# Fitting a nanobody to a C-type lysozyme inhibitor domain

The surface this nanobody covers is a patch of strands and adjoining loops, where hydrophobic side chains lie beside polar groups. It belongs to a C-type lysozyme inhibitor domain-containing protein from Rhodoplanes elegans. All structures and binding outcomes here are computed predictions, not measurements.

Target: MYITASAIVISLVVAAGAQEGQRLSCTGAMIEPTALAKTPQTIQVTVKSGNVSVDAGGKTTDARVVSNNTIQLKFEAGDLVGEYFHYTGQLFIIYPSGHLAQMTCSKK

Starting nanobody: EVQLQASGGGLVQAGGSLRLSCAASRSLSGIIRTGWYRQAPGKQRELVASIFFNGYTYYPDSVKGRFAISRDNAENTVYLQMNSLKPEDTAVYYCNTWDLALRSFWGQGTQVTVSS

Folding the sequences together gives this model.
């Protein structure tokens, strides 16, 4: 007697944090170090194999995942630091120049 | 809304040190960046230090290695430690915060005077 509803269905993997291949389409602002100027910004973030690929303005930066949990995806490349918060959909990137990207992302 | 109170300015000899404080009227938890700025007579205001929500900091080359920004969340206060002060550091110093709603708040200035 075999009803294909096997125990395999019961062993569903509960994802914690961003999944391999996850893409984020982000829009927001680049805030100048001087505090009072900001410009529109669009970026794409892709998660792959312990890294993220940050594509902004046709430039791709590969960044190492520092933490990936239910609260946030955190990554860095040299002095660049990025933090994406799952609950709010917000992404922050702090650049070595002192610029701050404040973004809202949608999952693709 | 955040009210900011800057303090700790004064007169100091060249080569000396001074610590500025910027006390916030409420928790800093909604603040994404706090910065110290200065303005000398006849000059435009310039950034001297930033601290971000995650504890990262930024300094322009003119003060890098001499100034240090820090935050005490229990005290709702951001500090600027200024070392190896030069007469060129003479200015009114201001603190500023930037919140999650993209609102910017400024404190009163505090005078720093470095004598040669």
């Amino acid at each position: 007697m075999y009803i294909t509803a096997s125990a395999i269905v019961i062993s569903l993997v509960v994802a914690a944090g961003a999944q391999e291949g996850q893409r984020l389409s982000c829009t927001g602002a680049m805030i100048e170090p001087t505090a009072l100027a900001k410009t529109p910004q669009t970026i794409q973030v892709t998660v792959k194999s312990g890294n993220v690929s940050v594509d902004a303005g046709g430039k791709t930066t590969d960044a190492r995942v520092v933490s990936n949990n239910t609260i946030q995806l955190k990554f860095e490349a040299g002095d660049l630091v990025g933090e994406y918060f799952h609950y709010t959909g917000q992404l922050f990137i702090i650049y070595p120049s002192g610029h701050l990207a404040q973004m809202t992302c949608s999952k693709k | 809304e955040v009210q900011l109170q800057a303090s700790g300015g004064g007169l100091v000899q060249a080569g000396g040190s001074l610590r500025l404080s910027c006390a916030a009227s409420r928790s800093l938890s909604g603040i994404i960046r706090t910065g110290w700025y200065r303005q000398a007579p006849g000059k435009q205001r310039e950034l001297v230090a930033s601290i971000f929500f995650n504890g990262y900091t930024y300094y322009p080359d003119s003060v890098k290695g001499r100034f240090a920004i820090s935050r005490d969340n229990a005290e709702n206060t951001v500090y600027l430690q200024m070392n190896s002060l030069k007469p060129e550091d003479t200015a009114v110093y201001y603190c500023n915060t930037w919140d999650l709603a993209l609102r910017s708040f400024w404190g009163q200035g505090t005078q720093v005077t470095v004598s040669s």

Numbering is sequential along each chain, not by antibody convention. The binder starts out touching the target with its framework and all three variable loops, CDR1 to CDR3. Each mutant is built from the running best, compared with it, and carried forward only if better.

## 1. N54->M

Is N54->M in CDR2 harmful or helpful to the complex?

Result: Harmful, by prediction. Asparagine hydrogen-bonds to target E83, and methionine leaves the binder without a reliable pose, plausibly because it cannot donate that bond.

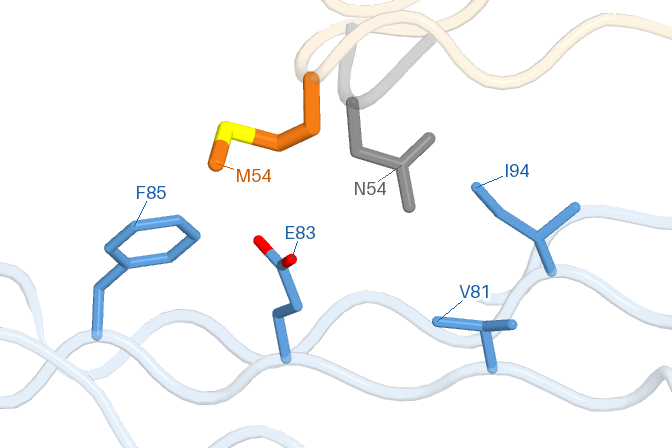
N54->M near target E83, with the old side chain gray, the new one orange and target residues blue. Each close-up shows one of several predicted models, with close polar atoms joined by dashes; the description keeps to bonds found in a majority of the models.

## 2. F52->Y, L100->R

Would this pair be a step backward?

Result: Yes, predicted binding worsens greatly. Beforehand, F52 in CDR2 rests against target I94 and L100, and the binder's own L100, in CDR3, against target F92. The mutant's placement is uncertain. Arginine's charge may suit that hydrophobic spot poorly, but neither mutation is isolated.

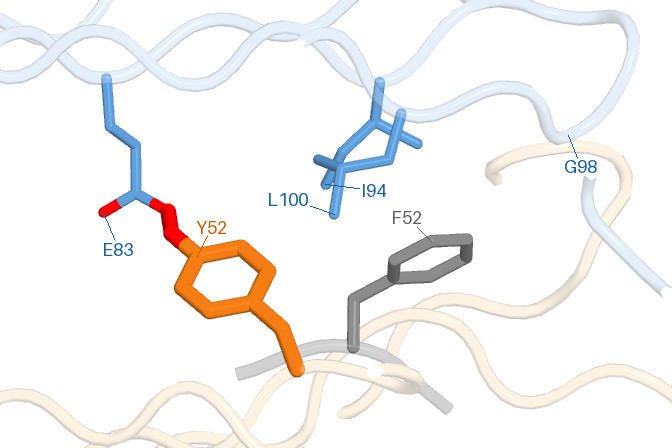
F52->Y near target I94, G98 and L100.

## 3. Y58->R

True or false: Y58->R in CDR2 changes binding very little.

Result: False; predicted binding improves, making this the running best. Tyrosine lies against target S97 and G98, hydrogen-bonding to the S97 backbone. Arginine instead bonds to the backbone of target D79 and Y95, probably helped by its reach and multiple hydrogen-bond donors.

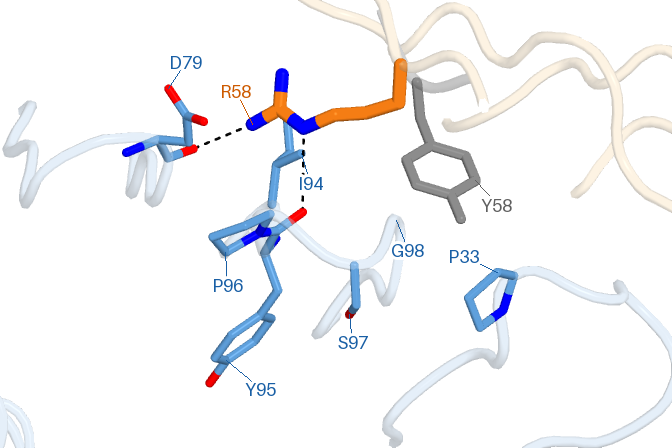
Y58->R near target D79, Y95 and S97.

## 4. F53->L, R58->Y, S104->D

Do these mutations harm or help the complex?

Result: They harm it badly in the prediction, and no clear pose emerges. Binder F53 had covered target E83, F85 and F92, while S104 in CDR3 only grazed target A35. Reversing the gain at 58 probably contributes, as may losing the ring at 53.

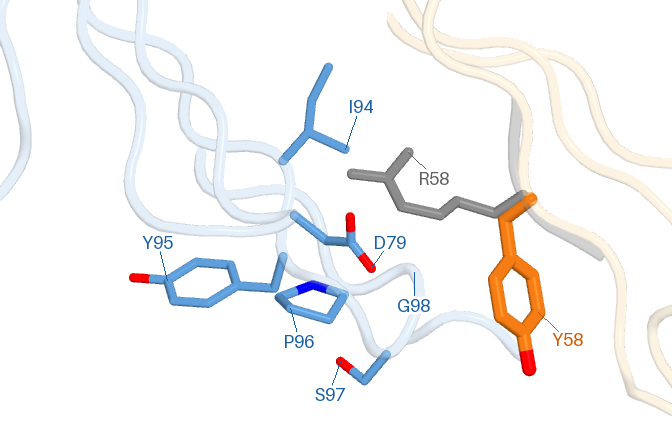
R58->Y, overlaid on the earlier pose, near target D79 and Y95.

## 5. S29->D

Would S29->D in CDR1 set the binder back?

Result: No, modelled binding more or less stands still, and serine stays. Neither side chain keeps a steady contact with the target.

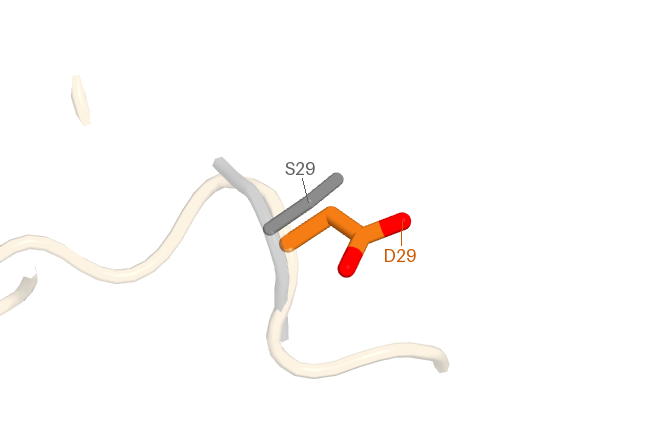
S29->D, with no target residue close enough to draw.

## 6. R33->L, F52->Y, A101->W

True or false: this trio hardly alters binding.

Result: False; predicted binding improves, and all three carry forward. In CDR1, L33 gives up arginine's bonds to the backbone of target E32 and G98, keeps touching target P33 and adds target L100. Binder Y52 retains phenylalanine's packing and gains a bond to the target's G98 backbone. Either could explain the gain; W101 in CDR3 makes no lasting contact.

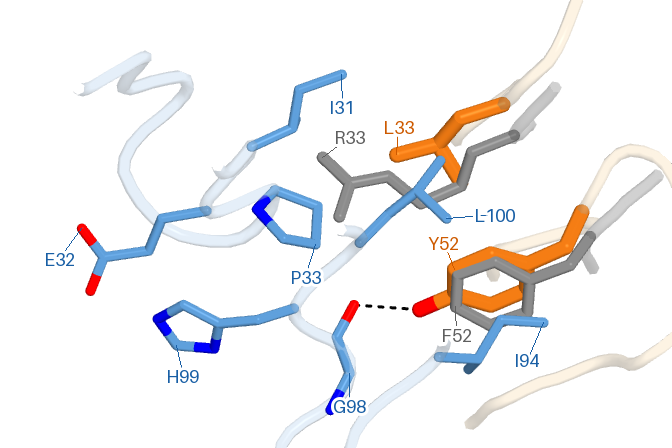
F52->Y and R33->L near target P33, G98 and L100.

## 7. N54->D, R58->I, L102->V

Is this combination harmful or helpful?

Result: Very harmful to predicted binding, with no dependable pose. Aspartate may repel target E83, the partner of binder N54. Valine shortens a CDR3 side chain that touched target A29, I31, K38 and Q102, while R58 was by now only brushing the target. The blame cannot be divided.

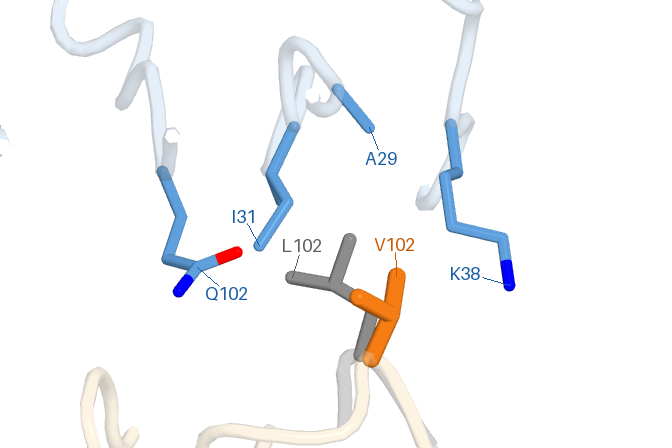
L102->V, overlaid on the earlier pose, near target I31 and K38.

## 8. L33->V, N96->Y, L100->I

Would these mutations be a step backward?

Result: Yes, computed binding worsens. The shorter V33 scarcely reaches target P33 and L100, and framework Y37 loses its bond to the P33 backbone. In CDR3, Y96 now meets target P33 and I100 still touches target F92, apparently without compensating.

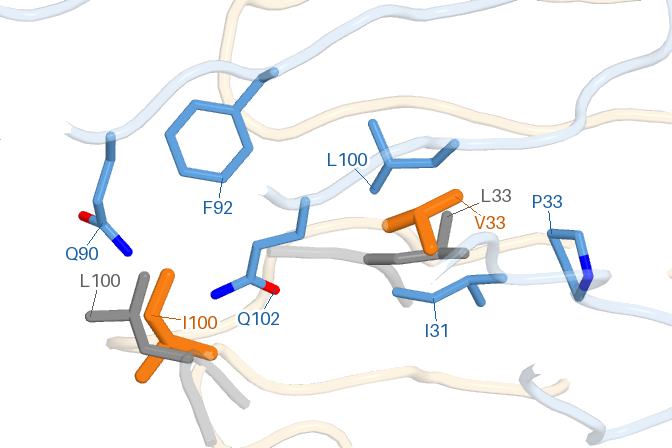
L100->I and L33->V near target P33, F92 and L100.

## 9. Y52->H

True or false: compared with the running best, Y52->H changes little.

Result: False; predicted binding deteriorates sharply, and the pose becomes uncertain. Histidine's smaller, more polar ring is probably a poor substitute against hydrophobic target I94 and L100.

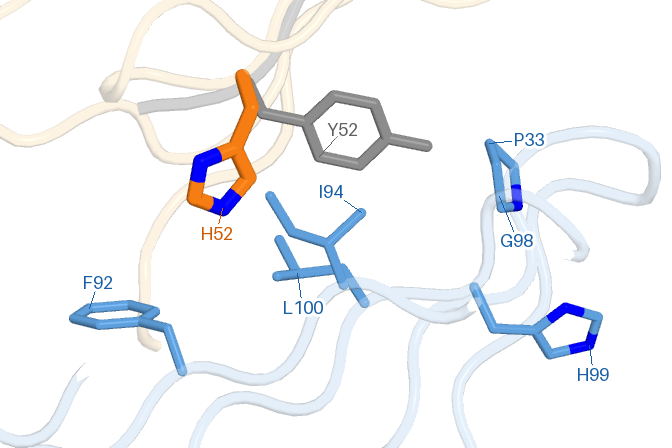
Y52->H, overlaid on the earlier pose, near target I94 and L100.

## 10. Y52->I

Is Y52->I harmful or helpful?

Result: Very harmful in the model. Isoleucine still touches target I94 and L100, but loses both the packing and the hydrogen bond at target G98. Hydrophobicity alone seems insufficient here.

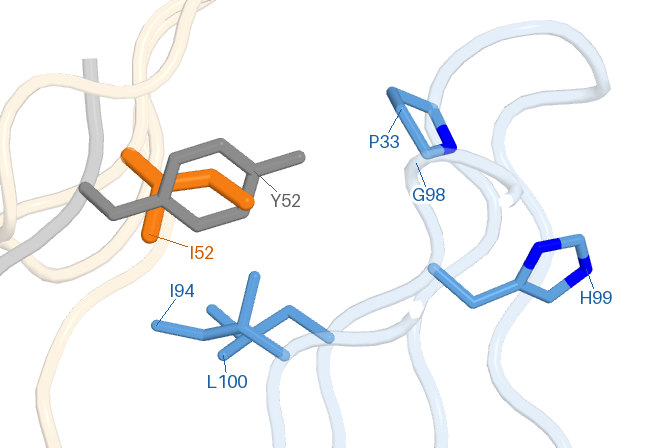
Y52->I near target I94, G98 and L100.

## 11. Y56->F

Would Y56->F in CDR2 set the binder back?

Result: Yes, predicted binding falls steeply, with no trustworthy pose. Only a hydroxyl is removed, and tyrosine's packing against target V81 does not explain so large an effect.

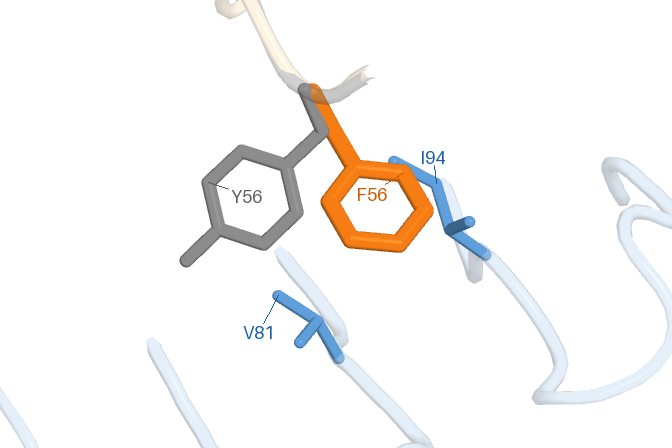
Y56->F, overlaid on the earlier pose, near target V81 and I94.

## 12. I32->T, L33->F, R58->G

True or false: these mutations leave binding much as it is.

Result: False; modelled binding is far worse, and the placement unclear. I32 in CDR1 had nestled against target F92, L100 and Q102. A more polar threonine there, added bulk at 33 or the missing side chain at 58 could each contribute.

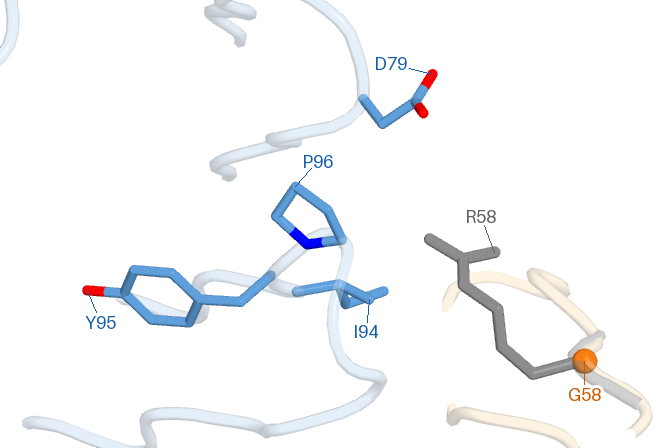
R58->G, overlaid on the earlier pose, near target D79 and Y95.

## 13. Y52->P

Does Y52->P harm or help the complex?

Result: It is predicted to do severe harm. Of tyrosine's partners, proline keeps only target I94, and binder I32 and L33 both lose target L100. The damage appears to spread through the neighboring hydrophobic cluster.

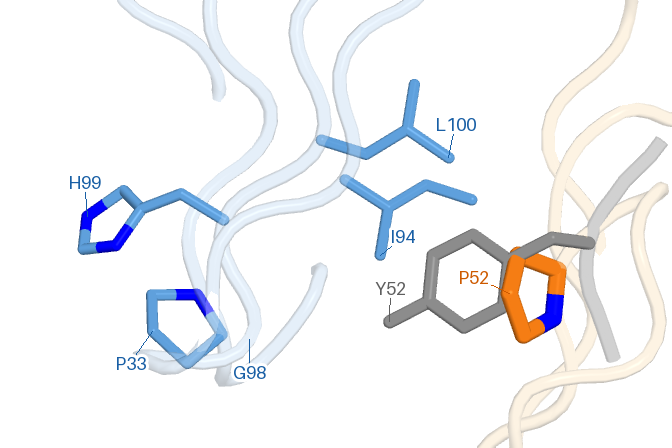
Y52->P near target I94, G98 and L100.

## 14. L33->F, R58->K

Would this pair be a step backward?

Result: Yes, a large one for predicted binding. Neither new side chain holds a target contact, and binder W98 loses target L36. Phenylalanine may be too bulky for leucine's place beside target P33 and L100, though lysine could share the blame.

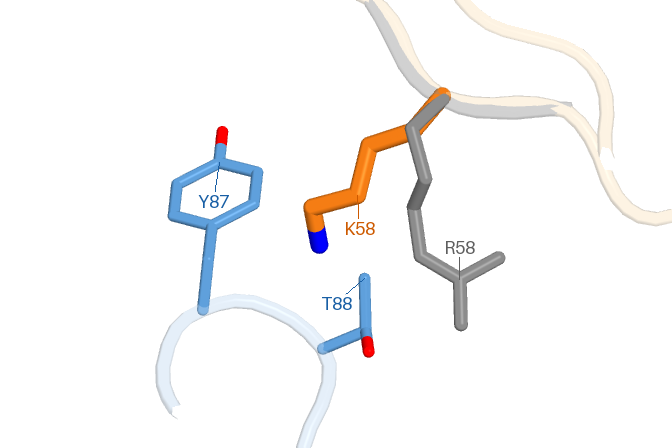
R58->K, with the old binder overlaid on the new pose, near target Y87 and T88.

## 15. F53->Y, R58->Y, L102->G

True or false: this trio changes binding very little.

Result: True, by prediction, so the running best stays. Binder Y53 adds a hydrogen bond to target E83, and Y58 settles against target S97 and G98. G102 sheds leucine's packing but keeps its backbone bond to target K38. Gains and losses may cancel.

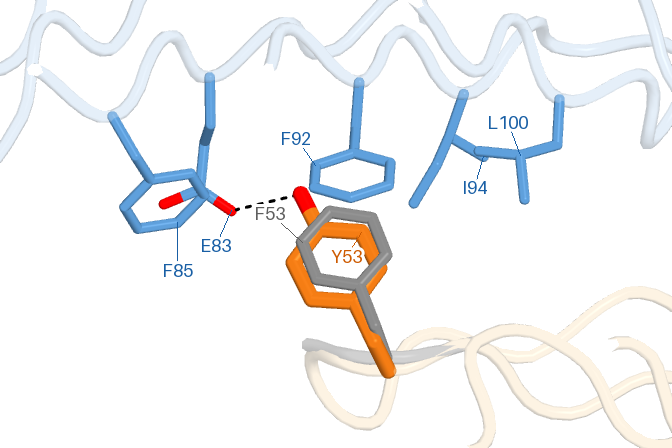
F53->Y near target E83, F85 and F92.

## 16. Y56->R, L102->G

Is this pair harmful or helpful?

Result: Helpful to predicted binding, and both carry forward. R56 trades contact with target V81 for packing against target I94 and a bond to the D79 backbone. G102 still bonds to target K38, while binder R58 and L100 gain bonds to target S97 and Q90, respectively. Arginine's reach and glycine's flexibility may both contribute.

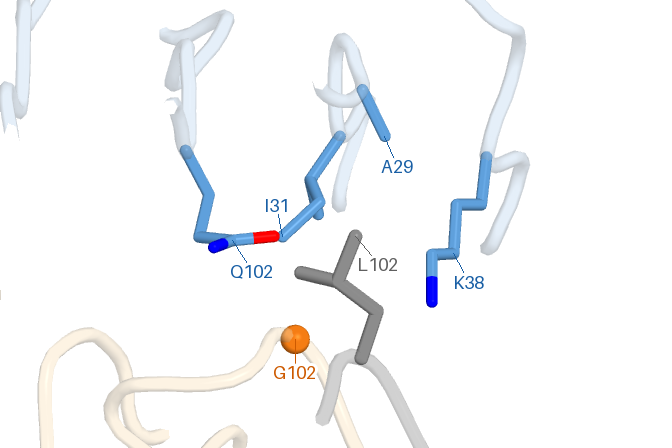
L102->G near target A29, I31, K38 and Q102.

## 17. I32->Y, F53->Y, L100->M

Would these mutations set the binder back?

Result: Yes, computed binding is far worse. Both tyrosines bond to target E83 and methionine meets target F85, but the pose shifts. Binder L33 loses target P33 and L100, and Y37 loses its bond to the P33 backbone. The new contacts seem a poor trade for these anchors.

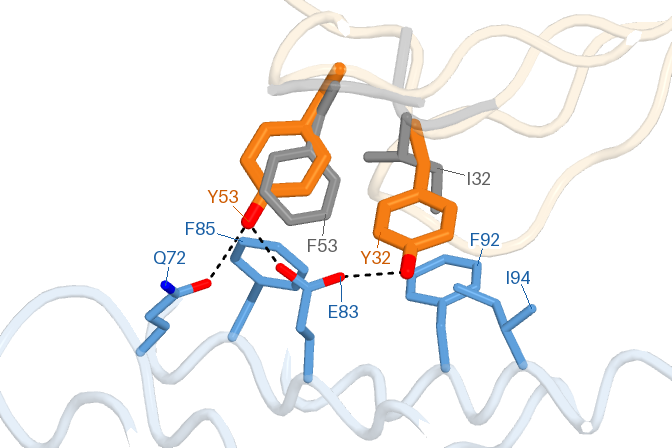
I32->Y and F53->Y, with the old binder overlaid on the new pose, near target E83, F85 and F92.

## What this target wants

The overall best is mutant 16, predicted to bind far better than the start. It carries R33->L, F52->Y, Y56->R, Y58->R, A101->W and L102->G.

Final nanobody: EVQLQASGGGLVQAGGSLRLSCAASRSLSGIILTGWYRQAPGKQRELVASIYFNGRTRYPDSVKGRFAISRDNAENTVYLQMNSLKPEDTAVYYCNTWDLWGRSFWGQGTQVTVSS

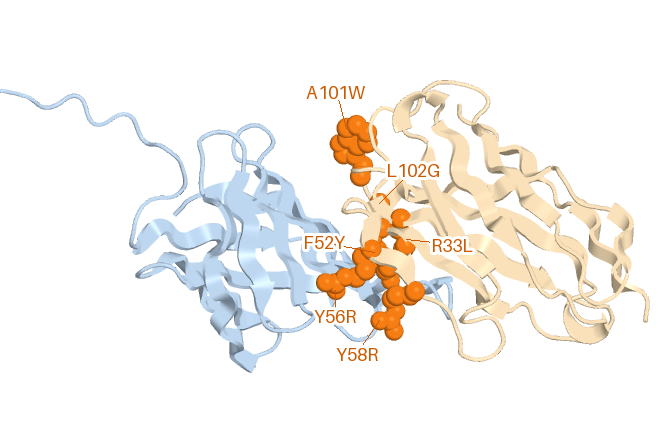
The final complex, with the target pale blue, the binder pale orange and side chains changed from the start as orange spheres.

The predictions favor a fitted hydrophobic cover for target F92, I94 and L100: aliphatic side chains at binder 32, 33 and 100, and six-membered aromatic rings at 52 and 53. Position 52 has the clearest evidence, with tyrosine, which also bonds to target G98, far ahead of histidine, isoleucine and proline.

Around this core, they favor hydrogen-bond donors facing the target's loop backbones: Y37 toward target P33, R56 toward D79, and R58 toward P96 and S97. Only the gain from R58 is shown in isolation. In CDR3, W98 covers target I31 and K38, while position 102 can work through its backbone alone.

The predictions disfavor replacing the polar side chain at 54 or 56 with a nonpolar one. Combined mutants also caution, less certainly, against acid at 54, arginine at 100 and resizing the hydrophobic residues at 32 or 33.